User: Which surface does this 90-residue minibinder cover on its target, plastocyanin from Streptomycetaceae?

Target: MNTSRLRPALGLLLLLAATACSSGSGGGSASSTPTPAVSSSAAVSPSAASPSPSAVSSSASPSAAVSSPAAAVQVTIKEFTFGPDKFTVSPGAKVTVVNEDSTAHTLTATGKGGFDSGTIGGGKTATFTAPTAPGSYPFICSLHQFMKGTLTVA

Starting binder: QNMMDKQMRAMPEEELFQLVRYFIKKILREDYGIPISNDIADLLVYEFREYLREKLGVGSWREAAHKISWNEFVRYIEEFTREVIREALQ

Backbone model:
């Protein structure tokens, strides 16, 4: 008797929100900014004066500048989720864990590896050192044990 | 399972609210293809609190969390979410 109390208006509201999401109104939405058309595009014609600028080749420093921060692994916790929840690090790498939730979280090894970020308060950041032995190391949030991930050392 | 039961029962009220919001948003997005805003998700959490109280005949949803397991709690969130969708399609 008391289980059919769901409000029809709430269901209708949910349905309307989903429908609005499907509208492809990309063109009109930017009008909150009184940006005229790209009328400044008149300046675009002059920059065509450098169609194949040799200056570009001087900054063609190849992937050497693309040295990714392989040692700087960051895991972000948001909405009770590790992002990424699966990642690979070098032996002994420093891992940074940023908690973007308002509630506290941890990143804690569940087996071997022994790593533990400790309690990371809402909006706080912590670091830990990854294991040196290659392998897969499952981890959880010890405060919310449905939150899981895997750290691989390679 | 026993550890998850303890953690659920020890959660502050605000944390339990945020957890239910997370599951409702996840279920709607993944099972029904319906992403919702946090504002709408909050309204659904308030409705879930009443749903759970009535379903279990208790005075509060925190009391309900002490009477059921973690797996049952998540199952109730799934059942509630399914009922919301069912009523929206009437």
């Amino acid at each position: 008797m008391n289980t059919s109390r769901l409000r029809p208006a709430l269901g209708l509201l949910l349905l309307l929100a989903a429908t609005a999401c499907s509208s492809g109104s990309g063109g009109g939405s930017a009008s909150s900014t009184p940006t005229p058309a790209v009328s400044s595009s008149a300046a675009v014609s002059p920059s065509a004066a450098s169609p194949s600028p040799s200056a570009v080749s001087s900054s063609a420093s190849p992937s050497a500048a693309v040295s990714s921060p392989a040692a700087a692994v960051q895991v972000t916790i948001k909405e009770f989720t590790f992002g990424p929840d699966k990642f690979t690090v070098s032996p002994g790498a420093k891992v940074t864990v940023v908690n973007e939730d308002s509630t506290a979280h941890t990143l804690t090894a569940t087996g071997k590896g022994g790593f533990d970020s400790g309690t990371i308060g809402g909006g706080k950041t912590a670091t830990f050192t990854a294991p040196t032995a290659p392998g897969s190391y499952p981890f959880i949030c010890s405060l919310h044990q449905f939150m899981k991930g895997t750290l691989t050392v390679a | 399972q026993n550890m998850m039961d303890k953690q659920m029962r020890a959660m502050p009220e605000e944390e339990l609210f945020q957890l239910v919001r997370y599951f409702i948003k996840k279920i709607l997005r993944e099972d029904y293809g319906i992403p919702i805003s946090n504002d709408i998700a909050d309204l659904l959490v308030y409705e879930f609190r009443e749903y759970l109280r009535e379903k279990l005949g208790v005075g509060s949803w925190r009391e309900a969390a002490h009477k059921i397991s973690w797996n049952e709690f998540v199952r109730y969130i799934e059942e509630f979410t399914r009922e919301v969708i069912r009523e929206a399609l009437q």

Expert: It mainly covers the target loops bearing Glu79, Phe80, Ser102, Thr103 and Ser142 through Phe146, and also meets the leucine-rich N-terminal stretch. All structures and binding effects here are computed predictions, presumably reasonable but not measured.

User: Taking the starting binder as the reference, tell me plainly whether Tyr22→Phe helps or harms binding.

Expert: Neither, really, by prediction, so the reference stays. In binder helix 2, either ring rests against target Glu79 and Phe80. Phenylalanine also reaches target Phe146, and the hydroxyl appears dispensable.

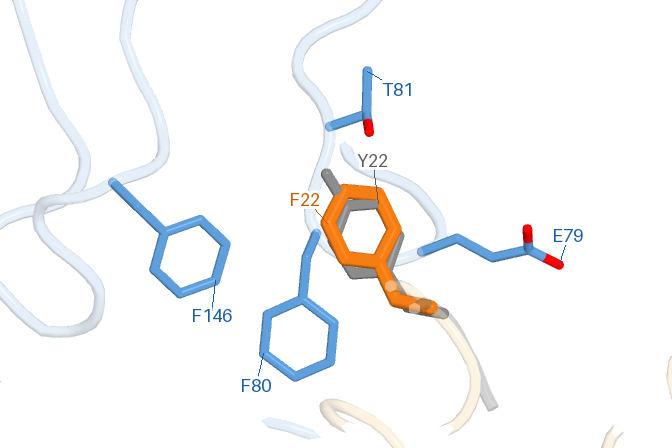
Tyr22→Phe, with the old side chain gray, the new one orange, and target Glu79, Phe80, Thr81 and Phe146 blue. Only one of the repeated predictions is pictured each time, with dashes for its possible hydrogen bonds; only those that persist from model to model count as bonds in the text.

User: Does Gln7→Leu strengthen binding?

Expert: No, predicted binding gets weaker. Gln7, in binder helix 1, hydrogen-bonds to the backbone of target Ser142 and Leu143. Leucine's side chain cannot do that, which may be why this candidate has no reliable placement.

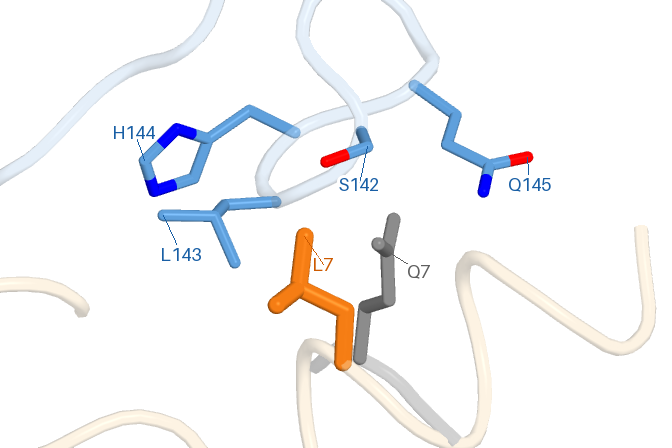
Gln7→Leu, overlaid on the reference pose beside target Ser142 through Gln145.

User: Would Glu54→Tyr be worth keeping?

Expert: Not especially; modelled binding barely changes. This helix 3 swap loses a salt bridge to target Arg5 but still leans on that residue, while binder Pro35 gains contact with target Cys21.

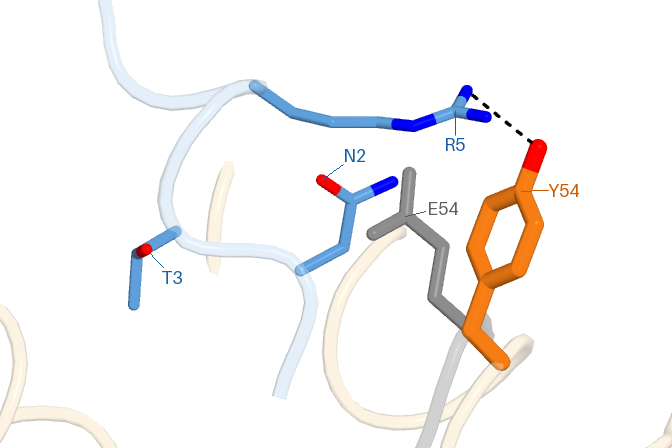
Glu54→Tyr near target Asn2, Thr3 and Arg5.

User: Does Gln7→Asn help or harm?

Expert: It helps, in the prediction, and becomes the reference. Asparagine keeps the hydrogen bonds to the backbone of target Ser142 and Leu143, though it no longer packs against Leu143. The shorter amide may make those bonds with less flexibility to lose.

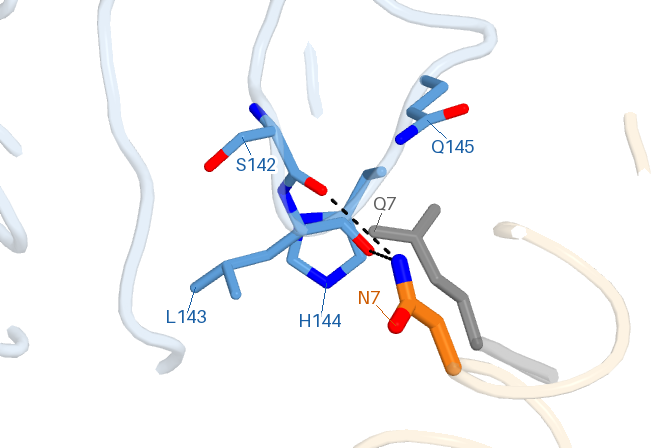
Gln7→Asn beside target Ser142 through Gln145.

User: Does Gln18→Leu strengthen binding?

Expert: Yes, it strengthens predicted binding and is carried forward. In helix 2, leucine gives up hydrogen bonds to target Ser102 and Thr103 but stays against target Phe80, whose ring may prefer this nonpolar neighbor. The binder's own Phe80 loses contact with target Leu6.

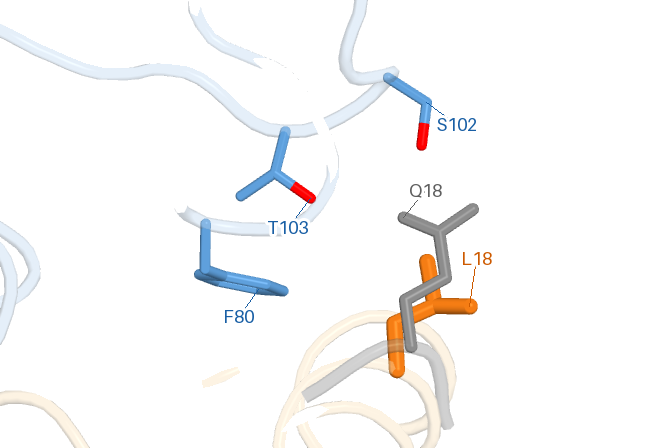
Gln18→Leu with target Phe80, Ser102 and Thr103.

User: If Phe23→Leu were adopted, would it be worth keeping?

Expert: No, computed binding declines sharply. Phe23, in binder helix 2, sits against target Phe146, and the leucine candidate cannot be placed with confidence. The broad aromatic contact probably matters.

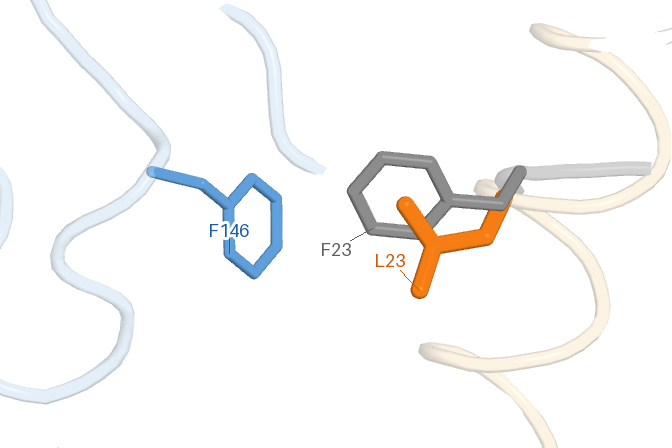
Phe23→Leu beside target Phe146.

User: Tell me whether Leu19→Ile helps or harms.

Expert: It is predicted to help, and joins the reference. Both isomers touch target Phe80 and Phe146 from helix 2, so the contacts alone don't explain the gain. Branching nearer the backbone may fit those rings better.

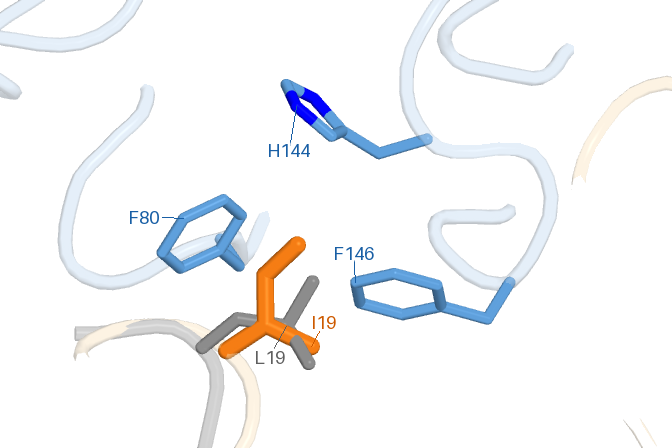
Leu19→Ile with target Phe80, His144 and Phe146.

User: Is binding stronger with Ile19→Tyr?

Expert: No, it is expected to be far weaker. Isoleucine nestles against target Phe80 and Phe146, whereas tyrosine leaves the binder's position uncertain. Its large, hydroxyl-tipped ring probably overfills the space.

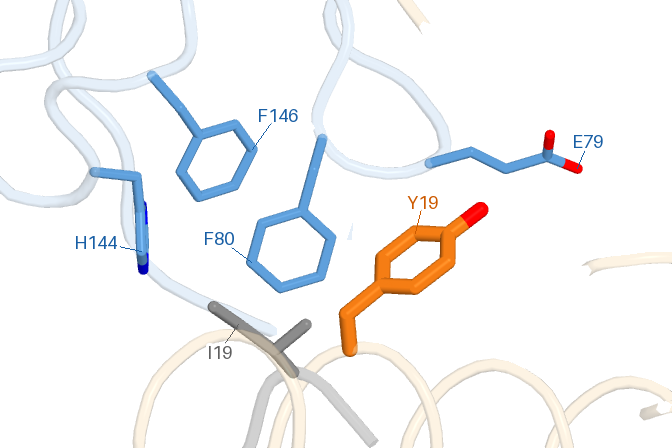
Ile19→Tyr with target Glu79, Phe80, His144 and Phe146.

User: Would Glu15→Thr be worth adopting?

Expert: No, predicted binding declines. Glu15, in binder helix 2, lies against target Thr103 and hydrogen-bonds to His144. Threonine only grazes these and target Phe80, presumably because it is too short. Elsewhere, binder Asn7 gains a hydrogen bond to target Gln145 and binder Glu87 meets target Arg7, without making up the loss.

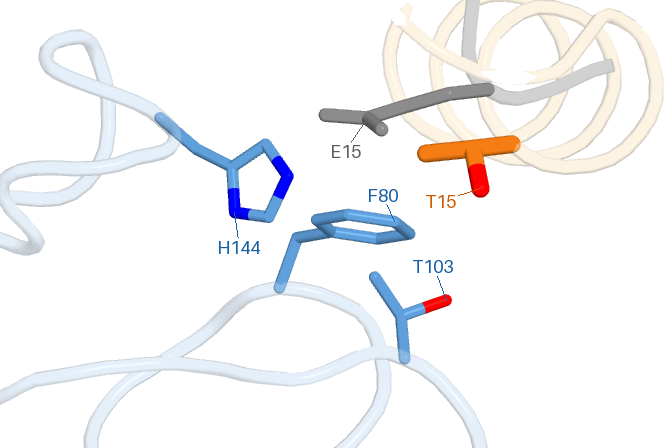
Glu15→Thr near target Phe80, Thr103 and His144.

User: Does Trp61→Phe help or harm binding?

Expert: It helps, as modelled, and this candidate becomes the reference. Neither ring, in helix 4, keeps a lasting contact with the target, so the interface offers no explanation. An effect on the binder's own packing is possible.

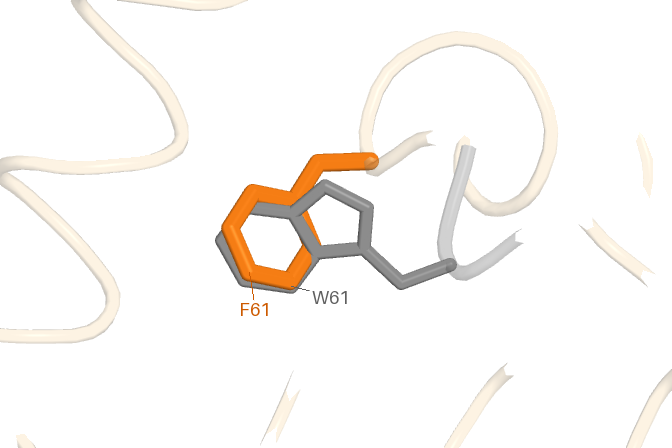
Trp61→Phe, with no target residue close enough to draw.

User: Does Glu47→Leu strengthen binding?

Expert: No, predicted binding stays about the same, so glutamate remains. In the current reference, this helix 3 residue has no consistent target partner. Leucine reaches target Ala9, but that small nonpolar contact seems to add little.

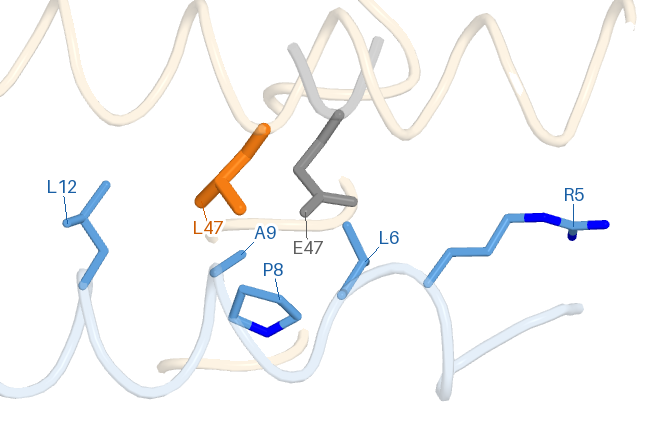
Glu47→Leu near target Arg5, Leu6, Pro8, Ala9 and Leu12.

User: Would Ile19→Asn be a swap to keep?

Expert: No, computed binding falls steeply, and no dependable pose emerges. Asparagine puts a polar amide where isoleucine meets target Phe80 and Phe146, and burying it against those rings is probably costly.

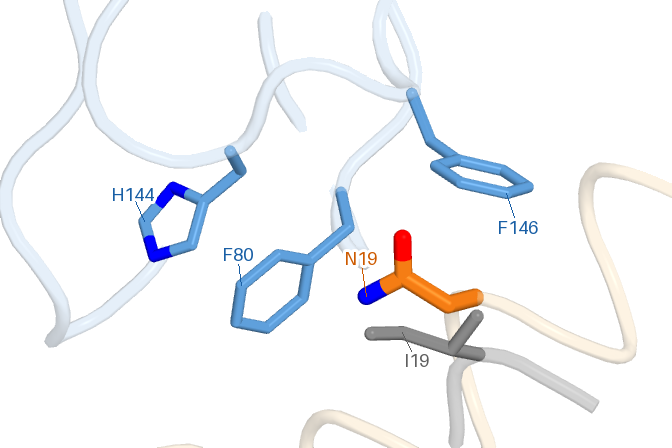
Ile19→Asn with target Phe80, His144 and Phe146.

User: With Phe61 now in the binder, does Glu15→Thr help or harm?

Expert: It harms predicted binding here too. The hydrogen bond to target His144 and the packing against Thr103 again give way to glancing contact. Binder Met11 now touches target His144, but apparently cannot stand in for glutamate.

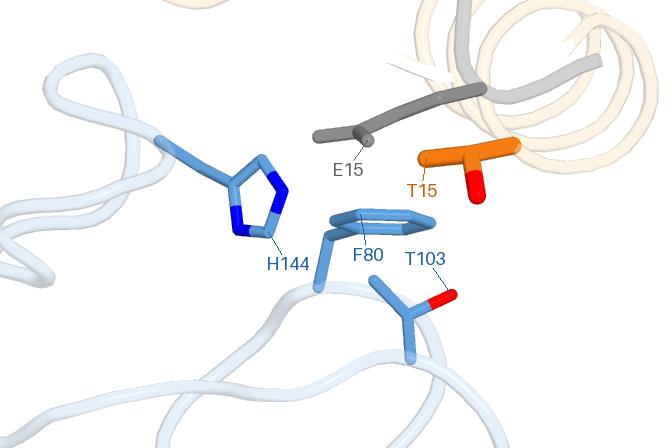
Glu15→Thr beside target Phe80, Thr103 and His144.

User: Does Leu18→Ile strengthen binding?

Expert: No, modelled binding gets much weaker. Both isomers contact target Phe80, while binder Asn38 loses its hydrogen bond to target Glu79 and binder Tyr22 gains contact there. Isoleucine's branching may shift how helix 2 sits, though these contacts hardly explain so large a drop.

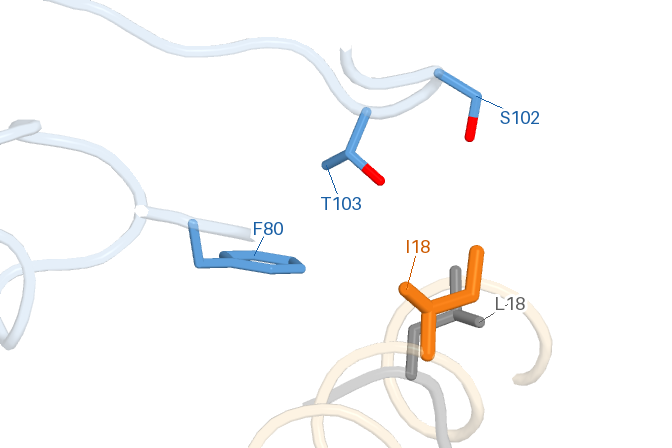
Leu18→Ile with target Phe80, Ser102 and Thr103.

User: Would Glu87→Asp be worth keeping?

Expert: Not especially; expected binding barely changes. Glu87, in binder helix 5, only brushes target Leu6, and the shorter aspartate holds no steady contact. There was probably little to lose.

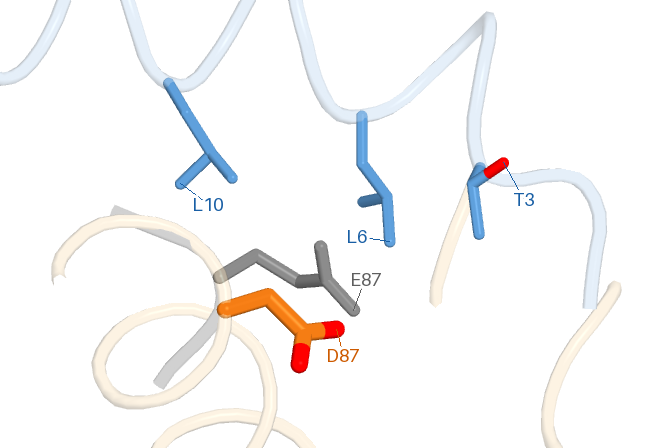
Glu87→Asp near target Thr3, Leu6 and Leu10.

User: Tell me plainly whether Ile34→Trp helps or harms.

Expert: Neither, according to the prediction, and the reference stands. Ile34, in a binder loop, has no stable target contact in the reference. Tryptophan reaches target Leu15 and Ala18, but covering more of the N-terminal stretch brings no evident benefit.

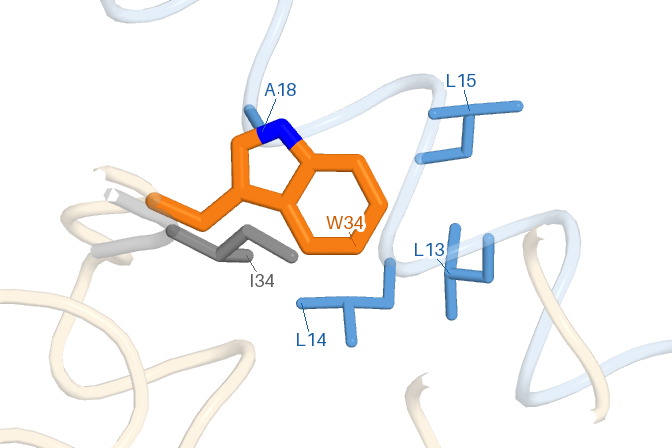
Ile34→Trp near target Leu13, Leu14, Leu15 and Ala18.

User: Does Asn7→Glu strengthen binding?

Expert: No, predicted binding weakens. Asparagine hydrogen-bonds to the backbone of target Ser142 and Leu143, which glutamate scarcely contacts. Like leucine, charged glutamate lacks a side-chain hydrogen-bond donor, suggesting that this backbone wants the amide NH₂ shared by asparagine and glutamine.

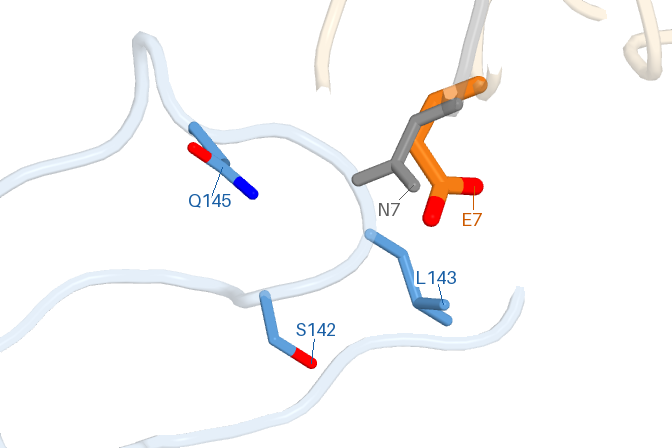
Asn7→Glu beside target Ser142, Leu143 and Gln145.

User: Which candidate is best overall?

Expert: The one combining Gln7→Asn, Gln18→Leu, Leu19→Ile and Trp61→Phe. It ranks far above the start in predicted binding, and its interface is modelled with confidence.

Its sequence: QNMMDKNMRAMPEEELFLIVRYFIKKILREDYGIPISNDIADLLVYEFREYLREKLGVGSFREAAHKISWNEFVRYIEEFTREVIREALQ

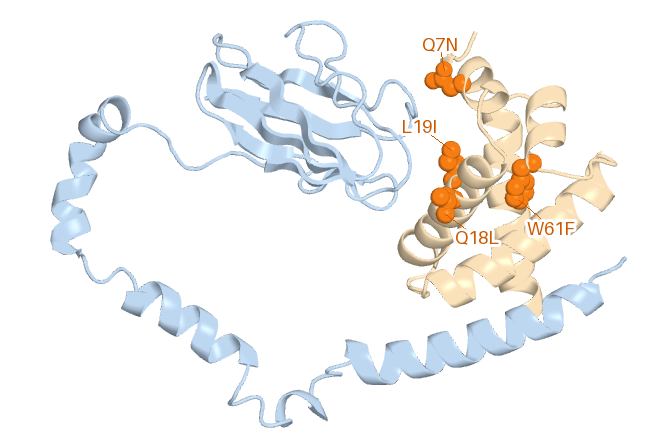
The whole complex, with the target pale blue, the binder pale orange and side chains that differ from the start as orange spheres.

User: What does this target want from a binder?

Expert: The predictions favor closely fitted hydrophobic cover for target Phe80 and Phe146. On the binder, that means leucine at 18, isoleucine at 19, phenylalanine at 23 and either tyrosine or phenylalanine at 22. Binder Met4 and Trp70 also touch target Phe146, though no swap tests them.

Around that core, they favor polar groups of suitable reach: a short amide at binder position 7 for the backbone of target Ser142 and Leu143, and glutamate at 15 for target His144. Binder Lys25 and Asn38, also untested, pair with target Glu79. Away from the interface, phenylalanine is preferred to tryptophan at binder position 61, for unclear reasons.

On the binder, the predictions argue against tyrosine or asparagine at 19, isoleucine at 18, leucine at 23, threonine at 15, and leucine or glutamate at 7. Swaps facing the target's N-terminal stretch make little predicted difference, so the fit around its two phenylalanines and the neighboring hydrogen bonds deserve the most care.